The binder covers a mostly helical face of the group II intron reverse transcriptase/maturase from Clostridioides difficile. Exposed tyrosines sit among lysines, arginines and a few glutamates, and neighbouring strands extend the surface.

Target sequence: MSIPFKDKIEKFLFSNGIVKQRSDNGKLEPIHRPQLLNRTDLEIVTIYNAELRGICNYYGLASNFNKLIYFNYLMEYSCLKTLAGKHRSKVSKIRAMYKDGTG

Starting antibody Fv: VH: QVQLVESGPALVKPTQTLTLTCSFSGFSLDYIFYGVSWIRQPPGKALEWLALIEEFDDKDYSSSLKTRLTISKDTSKSQVVLTMTNMDPVDTATYYCARADGLSPRSDGYAKLWGRGTLVTVSS VL: QPVLTQPPSASGTPGQRVTISCSGSSSSISYNDASWYQQVPGTAPKLLIYGKNSRPSGVPDRFSGSKSATSASLAISGLQSEDEADYYCAAWDYSDDVQYVFGGGTKLTVL

Predicted structure:
């Protein structure tokens, strides 16, 4: 029996400081993770990728594919905000750096 | 039926601050792939991009105008507001708001749905 | 120097194929696909092409886009009199701040 994707994924996101809940509509907003700001860019990206792989392997893809797309979106955006915070930059400039590399 | 409508038309004097409101319906800025942008066009001239605001309040501005521009949103009112300070006669143009589509962590998007535009005239 | 350069005008006769060029740079078109917009005089612009060669619903397949190195092209096949309009390319540019830029526009005349 699969574990409810929403409950388990949201617990992971909140407990790791990846999202906050918006006060105006209750939706999840990706945020930067201050605990990662002293890491190298490669370490930060590696941590996010390892977390994403771990969740995808644990739940599989069969019954919750659309929710995994949304989860991936929140993880990638949180990674961008974390890198932007580290570099005192903005998300759009960090996004441009990703276009220059493979990814 | 998706719609965006700019406030105005407006007549402002040089040095005054312009405030334009984009009111939209048929979609929500709660959707993670949408944003709102502002573009202007002086009479007989090319389109000039001004600003973009995304779902999570990330913003980009025209580099030449960024010190004069502020973009903000009020999701509860389905509105986006553009403020432009120190207006000059060369800023006379039709101003458009547009829904930006194709936004994602890896994509900056494009202007898919446009308002009808509003004329802003700056004269002494 | 404009970031995206288009010829100021182009022309063709009904039924012909016309191309409109858009010259960018390594900080713009090289990293991103260009978008194309049509503006019929007196109206708001309309998106024609986005992504590699994607068309919004309602845009006929005789409009197509392509990209090579730092340049993009809009092709219009089977030219019709209602295609007479201004055409703008646009792309994100990263040379200074991150910003969206339009080309100078091309006035297409259908003879």
């Amino acid at each position: 029996m699969s574990i409810p994707f929403k409950d388990k994924i949201e617990k992971f996101l909140f407990s790791n400081g990846i999202v906050k809940q918006r006060s105006d509509n209750g939706k999840l907003e990706p945020i930067h993770r201050p605990q990662l700001l002293n890491r190298t860019d490669l370490e930060i990206v590696t941590i996010y990728n390892a977390e994403l792989r771990g969740i995808c392997n644990y739940y599989g893809l069969a019954s919750n594919f659309n929710k995994l797309i949304y989860f991936n979106y929140l993880m990638e955006y949180s990674c961008l905000k974390t890198l932007a915070g580290k570099h005192r930059s903005k998300v759009s400039k960090i996004r441009a750096m990703y276009k220059d590399g493979t990814g | 039926q998706v719609q965006l409508v700019e406030s105005g038309p407006a007549l402002v004097k040089p040095t005054q601050t312009l405030t334009l409101t984009c009111s939209f319906s048929g979609f929500s800025l709660d959707y993670i792939f949408y944003g709102v942008s502002w573009i202007r066009q002086p009479p007989g001239k090319a389109l000039e991009w001004l600003a973009l605001i995304e779902e999570f309040d990330d913003k980009d501005y025209s580099s030449s105008l960024k010190t004069r521009l502020t973009i903000s949103k009020d999701t509860s009112k389905s509105q986006v507001v553009l403020t432009m300070t120190n207006m000059d006669p060369v800023d006379t143009a039709t101003y458009y708001c547009a829904r930006a589509d194709g936004l994602s962590p890896r994509s900056d998007g494009y202007a898919k749905l446009w308002g009808r535009g509003t004329l802003v005239t700056v004269s002494s | 120097q404009p970031v995206l350069t288009q010829p100021p005008s182009a022309s063709g006769t009904p039924g012909q194929r016309v191309t409109i060029s858009c010259s960018g740079s390594s900080s713009s078109i090289s990293y991103n696909d260009a978008s194309w917009y049509q503006q019929v005089p007196g109206t708001a612009p309309k998106l024609l092409i986005y992504g590699k060669n994607s068309r919004p619903s309602g845009v006929p397949d005789r409009f197509s886009g392509s990209k090579s190195a730092t340049s993009a092209s809009l092709a219009i096949s089977g030219l019709q009199s209602e295609d007479e309009a201004d055409y703008y390319c646009a792309a994100w540019d990263y040379s200074d701040d991150v910003q969206y830029v339009f080309g100078g526009g091309t006035k297409l005349t259908v003879l």

Every structure here is a prediction, and every outcome is inferred from those models without measurement. Binder residues are marked HC (heavy chain) or LC (light chain), and unmarked residues belong to the target. Numbering runs sequentially along each chain.

Each mutant is built on, and compared with, the best design so far, called the template.

## Mutant 1

HC Asp30→Glu + HC Ser104→Thr + LC Val98→Leu scores far below the template. In CDR-H1, HC Asp30 hydrogen bonds to Asn25 and rests against Lys27. HC Ser104 in CDR-H3 has a backbone hydrogen bond with Arg95, and LC Val98 in CDR-L3 lies against Ser92 and Lys93. Each change adds only one carbon, so space may be tight somewhere, but the mutant cannot be placed reliably enough to say where.

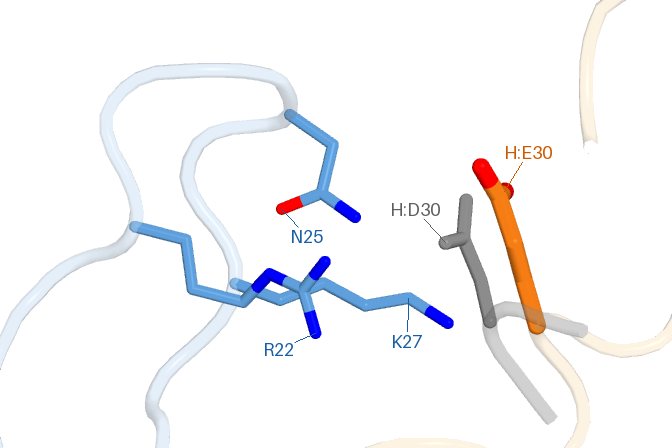
HC Asp30→Glu near Arg22, Asn25 and Lys27, with the old side chain gray, the new one orange and target residues blue. In every panel, a dashed line is a polar contact in that particular model; the description keeps to bonds found in a majority of the models.

## Mutant 2

HC Asp60→Glu + HC Arg106→Gly is predicted to destabilize the complex severely. Both template residues form salt bridges: HC Arg106 in CDR-H3 with Glu76, and HC Asp60 in CDR-H2 with Lys90, alongside a hydrogen bond to Ser92. Glutamate extends the acid's reach, while glycine removes the arginine's charge. No dependable binding mode emerges, so their effects cannot be separated.

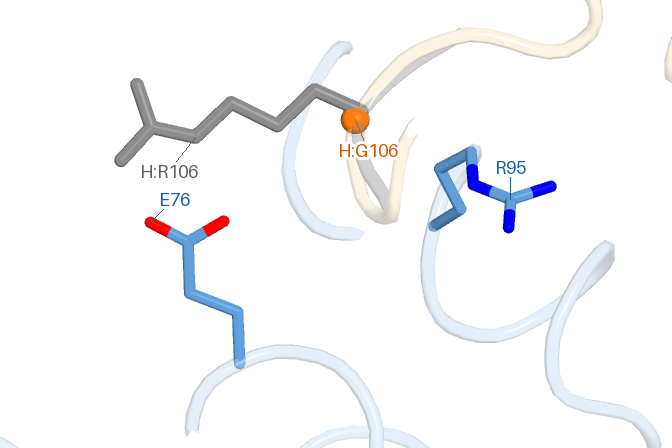
HC Arg106→Gly beside Glu76 and Arg95.

## Mutant 3

HC Ile32→Thr + HC Asp58→Arg + LC Val98→Ala ranks much lower. HC Ile32 in CDR-H1 lies against Tyr70 and Tyr73, while HC Asp58 in CDR-H2 pairs with Lys81 and hydrogen bonds to Tyr77. Arginine would bring positive charge toward that lysine, and the other changes reduce hydrophobic surface. These are plausible costs, though the mutant's placement is uncertain.

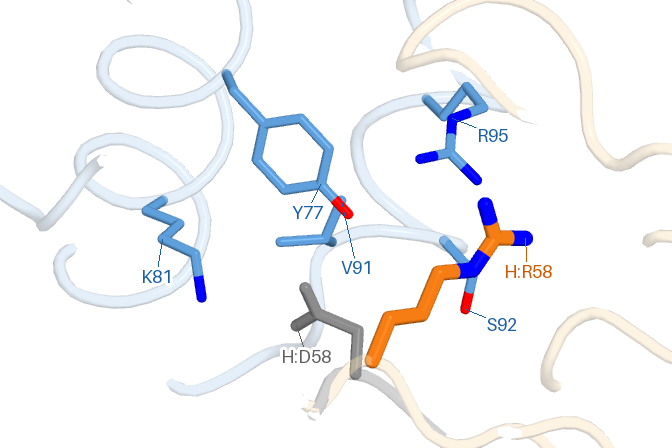
HC Asp58→Arg laid onto the template's pose, near Tyr77, Lys81 and Val91.

## Mutant 4

With HC Ile32→Asp + HC Phe56→Ile + HC Pro105→His, the Fv is predicted to bind far more weakly. All the replaced residues meet the target's tyrosines. HC Phe56 in CDR-H2 spans Glu29, Pro30, Tyr73 and Tyr77, and HC Pro105 in CDR-H3 nestles against Tyr73, Glu76 and Tyr77. Removing an aromatic ring and adding polar groups probably suits this patch poorly, but there is no trustworthy model of the new contacts.

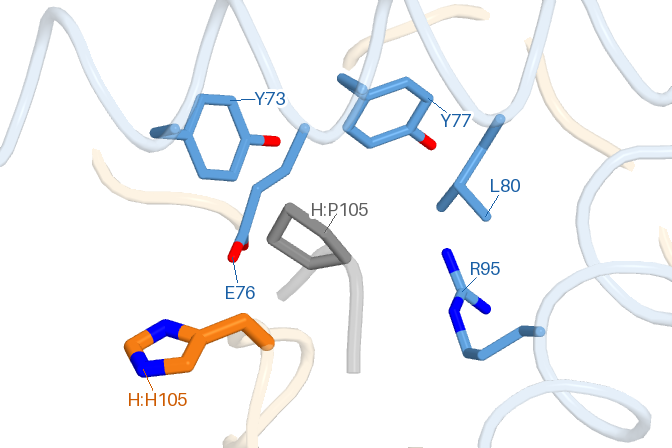
HC Pro105→His overlaid on the template's pose, with Tyr73, Glu76 and Tyr77.

## Mutant 5

HC Phe33→Gly + HC Gly109→Pro is predicted to improve binding and becomes the template. Glycine gives up most of the contact that HC Phe33, in CDR-H1, makes with Tyr73. HC Glu55 now hydrogen bonds to that tyrosine and drops its salt bridge to Arg22, while LC Asp96 gains a backbone hydrogen bond with Lys93. Hydrogen bonds from HC Ile32 to Tyr73 and HC Asp58 to Tyr77 disappear.

HC position 109 makes no consistent target contact before or after. Proline may stiffen CDR-H3, or removing the phenyl ring may let neighbours settle, but neither change is tested alone.

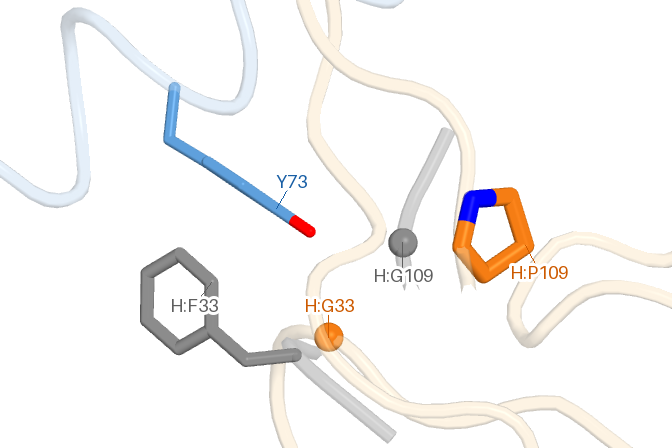
HC Phe33→Gly and HC Gly109→Pro, shown with Tyr73.

## Mutant 6

HC Glu54→Asp + HC Gly102→Gln + HC Arg106→Gly scores above the template, and all three changes carry forward. In CDR-H2, the shorter acid at HC position 54 trades a salt bridge with Arg95 for packing and a hydrogen bond with Tyr77. In CDR-H3, HC Gln102 only grazes Tyr73 and Arg95, and HC Gly106 holds Glu76 through a backbone hydrogen bond in place of the salt bridge. HC Phe56 also reaches Leu74, while HC Asp58 leaves Lys81 for Ser92.

The same glycine appears in mutant 2, so the arginine is dispensable at least in this setting.

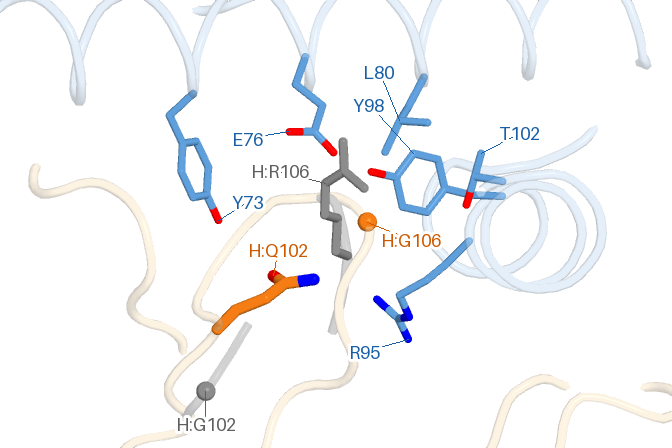
HC Arg106→Gly and HC Gly102→Gln near Tyr73, Glu76 and Arg95.

## Mutant 7

HC Ile32→Leu + HC Asp60→Val + HC Ser107→Ile is predicted to impair binding greatly. Valine cannot reproduce the aspartate's polar bonds to Lys90 and Ser92, a likely cost. Leucine reshapes the contact with Tyr70 and Tyr73, and isoleucine adds bulk where HC Ser107 of CDR-H3 brushes Arg95. The prediction settles on no clear pose.

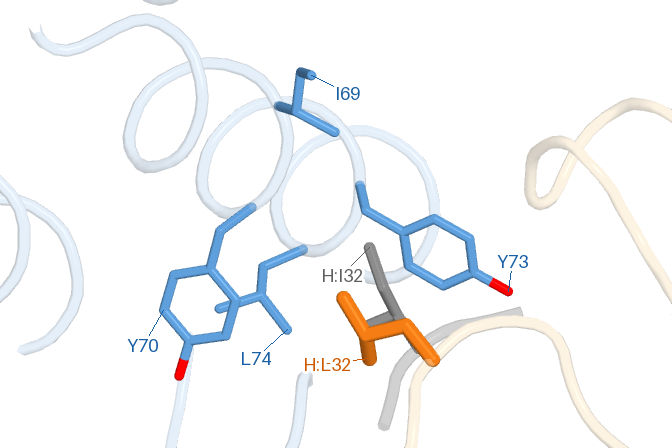
HC Ile32→Leu among Ile69, Tyr70, Tyr73 and Leu74.

## Mutant 8

HC Asp30→Thr + HC Pro105→Leu + HC Ser107→Thr ranks far lower. In this template HC Asp30 forms a salt bridge with Arg22 besides meeting Asn25 and Lys27, and threonine keeps only faint contact with them. HC Leu105 retains the proline's partners, but HC Thr107 loses touch with Arg95. The Fv shifts, separating HC Phe56 from Leu74 and HC Pro109 from Arg95, which it contacts in the template. Lost charge or an altered CDR-H3 shape could be responsible.

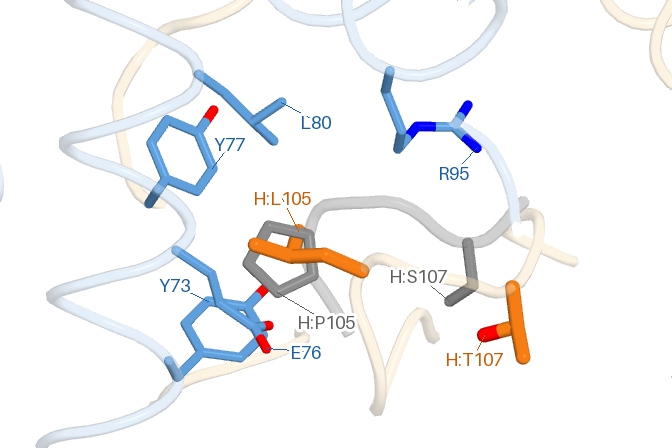
HC Pro105→Leu and HC Ser107→Thr with Tyr73, Glu76, Tyr77 and Arg95.

## Mutant 9

HC Glu55→Lys + LC Ala34→Val + LC Asn53→Gly is predicted to destabilize the complex markedly. HC Glu55 in CDR-H2 has a hydrogen bond to Tyr73 and a backbone one with Arg22, whereas lysine makes no lasting contact, perhaps because the arginine repels it. LC Asn32 gains a hydrogen bond to Lys99, but packing around Leu74, Arg95 and Lys99 is reduced. The changed CDR-L1 and CDR-L2 positions stay off the target, though indirect effects remain possible.

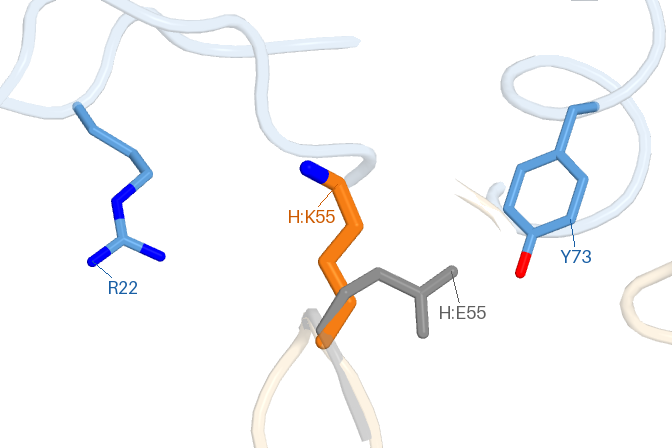
HC Glu55→Lys beside Arg22 and Tyr73.

## Mutant 10

HC Ser104→Ala + HC Ser107→Asp scores far below the template. Both serines sit lightly on the target, the first by Tyr73 and Glu76, the second by Arg95. An acid near that arginine looks reasonable, yet the mutant has no convincing placement. The contacts do not explain so large a drop.

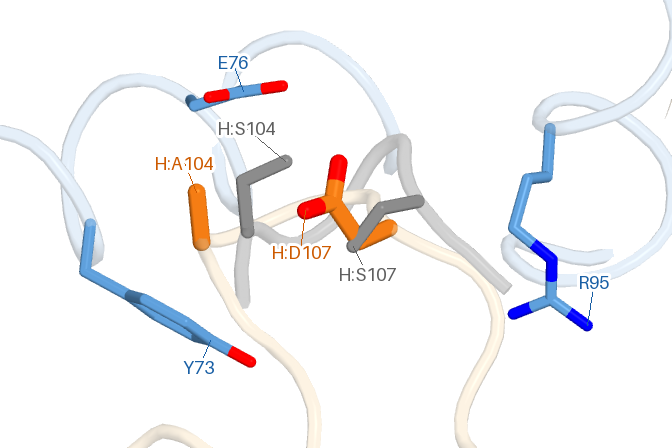
HC Ser107→Asp and HC Ser104→Ala superposed on the template's pose, near Tyr73, Glu76 and Arg95.

## Mutant 11

HC Phe56→Ala + HC Asp58→Glu is predicted to bind much more weakly. The phenyl ring covers Glu29, Pro30, Tyr73, Leu74 and Tyr77, of which alanine reaches only Tyr77. HC Glu58 exchanges the aspartate's hydrogen bond to Ser92 for contact with Val91, and both HC Pro109 and LC Tyr94 lose their hold on Arg95. The missing ring seems the likelier cause.

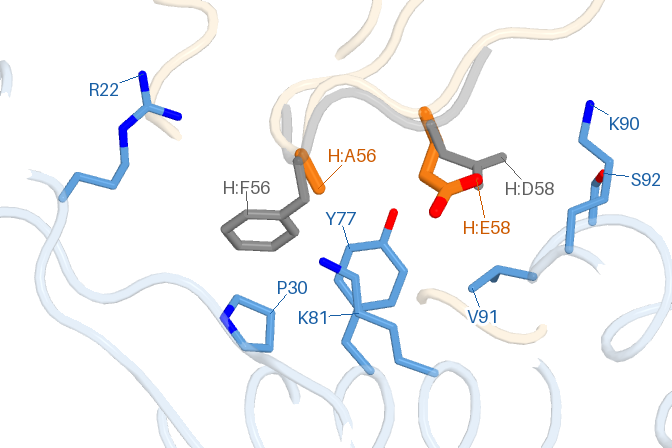
HC Phe56→Ala and HC Asp58→Glu with Pro30, Tyr77, Val91 and Ser92.

## Mutant 12

HC Asp58→Glu + LC Ser30→Trp + LC Tyr31→Ser ranks higher and takes over as the template. The longer HC Glu58 gives up Ser92 to lie along Tyr77 and Val91, and HC Tyr31 gains contact with Tyr70. In CDR-L1, LC Trp30 loses the serine's glancing contact with Lys99, while LC Ser31 picks one up. Lys99 also loses its salt bridge to LC Asp33 and some packing.

Better coverage of the tyrosines may outweigh those losses. Since glutamate is acceptable here, suspicion in mutant 11 falls more heavily on the alanine.

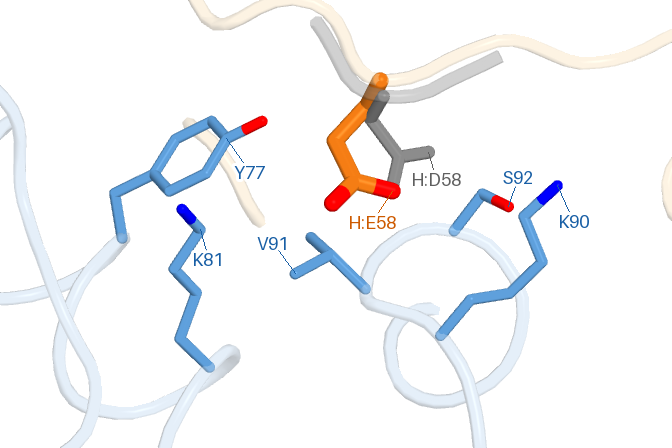
HC Asp58→Glu near Tyr77, Lys81, Val91 and Ser92.

## Mutant 13

HC Pro109→Tyr + LC Tyr94→Met is predicted to impair binding substantially. LC Tyr94 in CDR-L3 hydrogen bonds to Arg95, lies against it and Ala96, and has a backbone hydrogen bond with Lys93. Methionine keeps only Ala96, and HC Tyr109 merely skims the Arg95 that proline presses against. New hydrogen bonds form to Tyr73, apparently too little to offset the looser grip on the arginine.

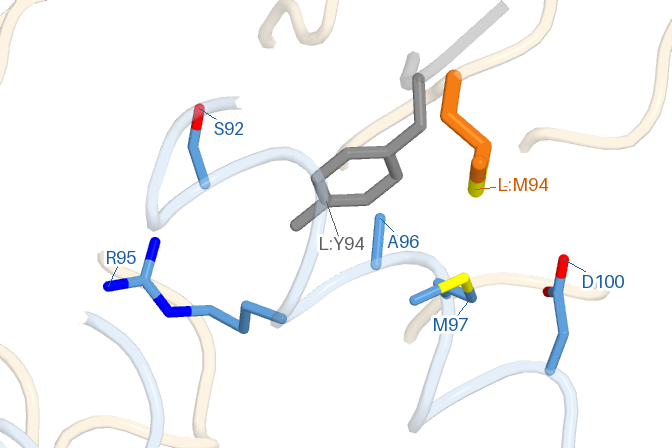
LC Tyr94→Met beside Ser92, Arg95 and Ala96.

## Mutant 14

The combination HC Tyr31→Gln + HC Asp60→Leu + HC Asp108→Ile ranks much lower. It removes a CDR-H1 ring from Tyr70, along with the acid paired with Lys90 and the CDR-H3 acid paired with Lys99. Hydrophobic replacements would leave those lysines without their partners, although the mutant's orientation is too uncertain to confirm this.

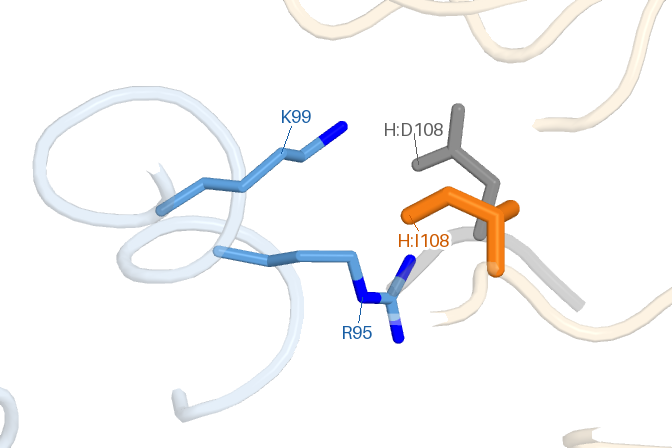
HC Asp108→Ile laid onto the template's pose, with Arg95 and Lys99.

## Mutant 15

HC Ile32→Trp + HC Glu55→Phe + LC Tyr94→Gln scores far below the template. Despite its size, tryptophan keeps Tyr73 but loses Tyr70. Phenylalanine forfeits the glutamate's hydrogen bonds with Arg22 and Tyr73, and glutamine, like methionine before it, retains only Ala96. HC Phe56 swaps Leu74 for Tyr73 and Lys81, and HC Asp54 loses its bond to Tyr77. Extra aromatic bulk seems a poor substitute for these specific contacts.

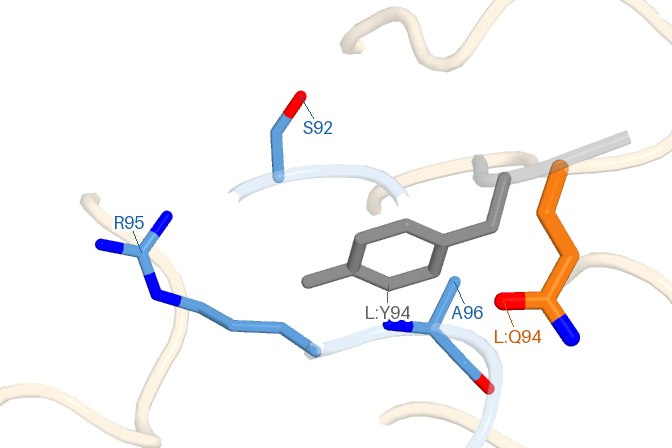
LC Tyr94→Gln near Ser92, Arg95 and Ala96.

## Mutant 16

With HC Phe56→Leu + HC Ser107→Asn + LC Tyr94→Leu, the Fv is predicted to bind far more weakly. Leucine offers neither the flat ring that HC Phe56 sets against Pro30 and Tyr77 nor the hydroxyl of LC Tyr94 near Arg95. Asparagine might also disturb the backbone hydrogen bond that HC Ser107 now has with that arginine. The new contacts cannot be modelled with confidence.

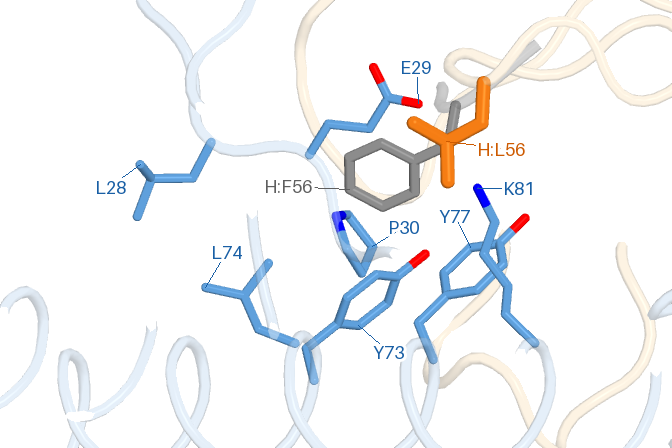
HC Phe56→Leu among Glu29, Pro30, Leu74 and Tyr77.

## Mutant 17

HC Pro109→Ala + LC Trp92→Asp + LC Tyr94→Phe is predicted to destabilize the complex strongly. All the replaced residues border Arg95, though LC Trp92 in CDR-L3 only just reaches it. Phenylalanine preserves the ring without its hydroxyl, alanine frees the backbone, and aspartate may disrupt the Fv's own packing. With the pose unresolved, the loss cannot be pinned on the hydroxyl alone.

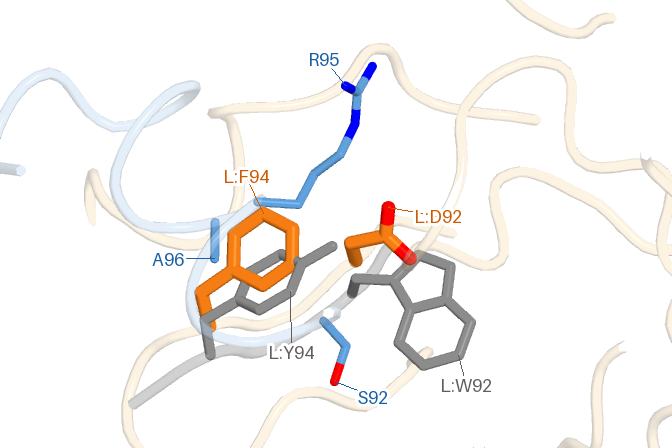
LC Tyr94→Phe and LC Trp92→Asp with Ser92, Arg95 and Ala96.

## Mutant 18

HC Asp30→Glu + HC Pro105→Val ranks far lower. Locally both changes add contacts: glutamate keeps Lys27 and hydrogen bonds to Asn25, while valine keeps the proline's partners and gains Leu80 and a backbone hydrogen bond with Arg95. However, HC Ser107 and HC Pro109 lose their interactions with Arg95, and HC Tyr31 leaves Tyr70. The proline may help shape CDR-H3 for its neighbours, which would also fit the histidine and leucine mutants.

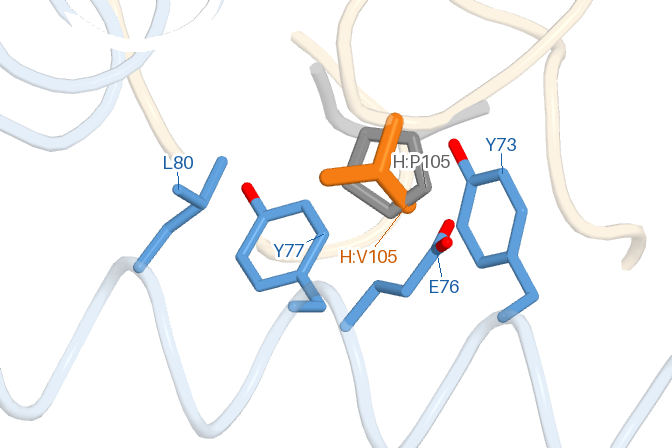
HC Pro105→Val beside Tyr73, Glu76, Tyr77 and Leu80.

## What this surface asks of a binder

Mutant 12 is the best design overall and is predicted to bind far more tightly than the starting Fv. It carries HC Phe33→Gly + HC Glu54→Asp + HC Asp58→Glu + HC Gly102→Gln + HC Arg106→Gly + HC Gly109→Pro + LC Ser30→Trp + LC Tyr31→Ser.

Final sequence: VH: QVQLVESGPALVKPTQTLTLTCSFSGFSLDYIGYGVSWIRQPPGKALEWLALIDEFDEKDYSSSLKTRLTISKDTSKSQVVLTMTNMDPVDTATYYCARADQLSPGSDPYAKLWGRGTLVTVSS VL: QPVLTQPPSASGTPGQRVTISCSGSSSSIWSNDASWYQQVPGTAPKLLIYGKNSRPSGVPDRFSGSKSATSASLAISGLQSEDEADYYCAAWDYSDDVQYVFGGGTKLTVL

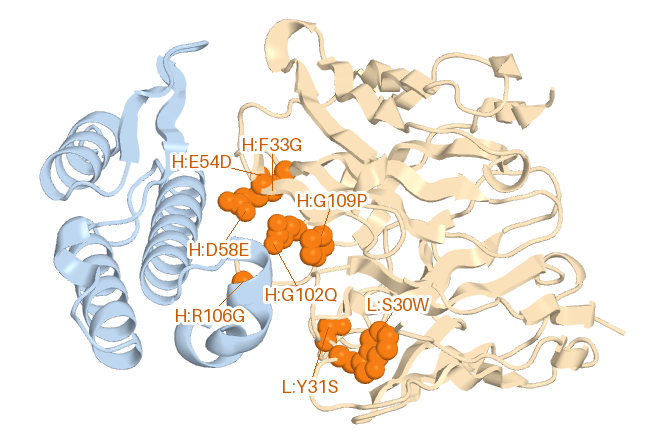
The whole final complex, with the target pale blue, the binder pale orange and side chains that differ from the start as orange spheres.

Every mutant combines changes, so preferences at single positions are inferences. The predictions favor closely fitted cover for Tyr70, Tyr73 and Tyr77, supplied by aromatic HC Tyr31 and HC Phe56, branched HC Ile32 and compact HC Pro105. Around Arg95 they favor HC Pro109, a small HC Ser107 and LC Tyr94, which both packs and hydrogen bonds.

They also favor acids at particular places: HC Asp60 and HC Asp108 opposite Lys90 and Lys99, HC Asp54 and HC Glu55 bonded to Tyr77 and Tyr73, HC Glu58 along Tyr77 and Val91, and HC Asp30 by Lys27. The combinations they disfavor make these acids hydrophobic or basic, strip the rings from HC Phe56 or LC Tyr94, or replace the CDR-H3 prolines, even when the new side chain gains contacts of its own.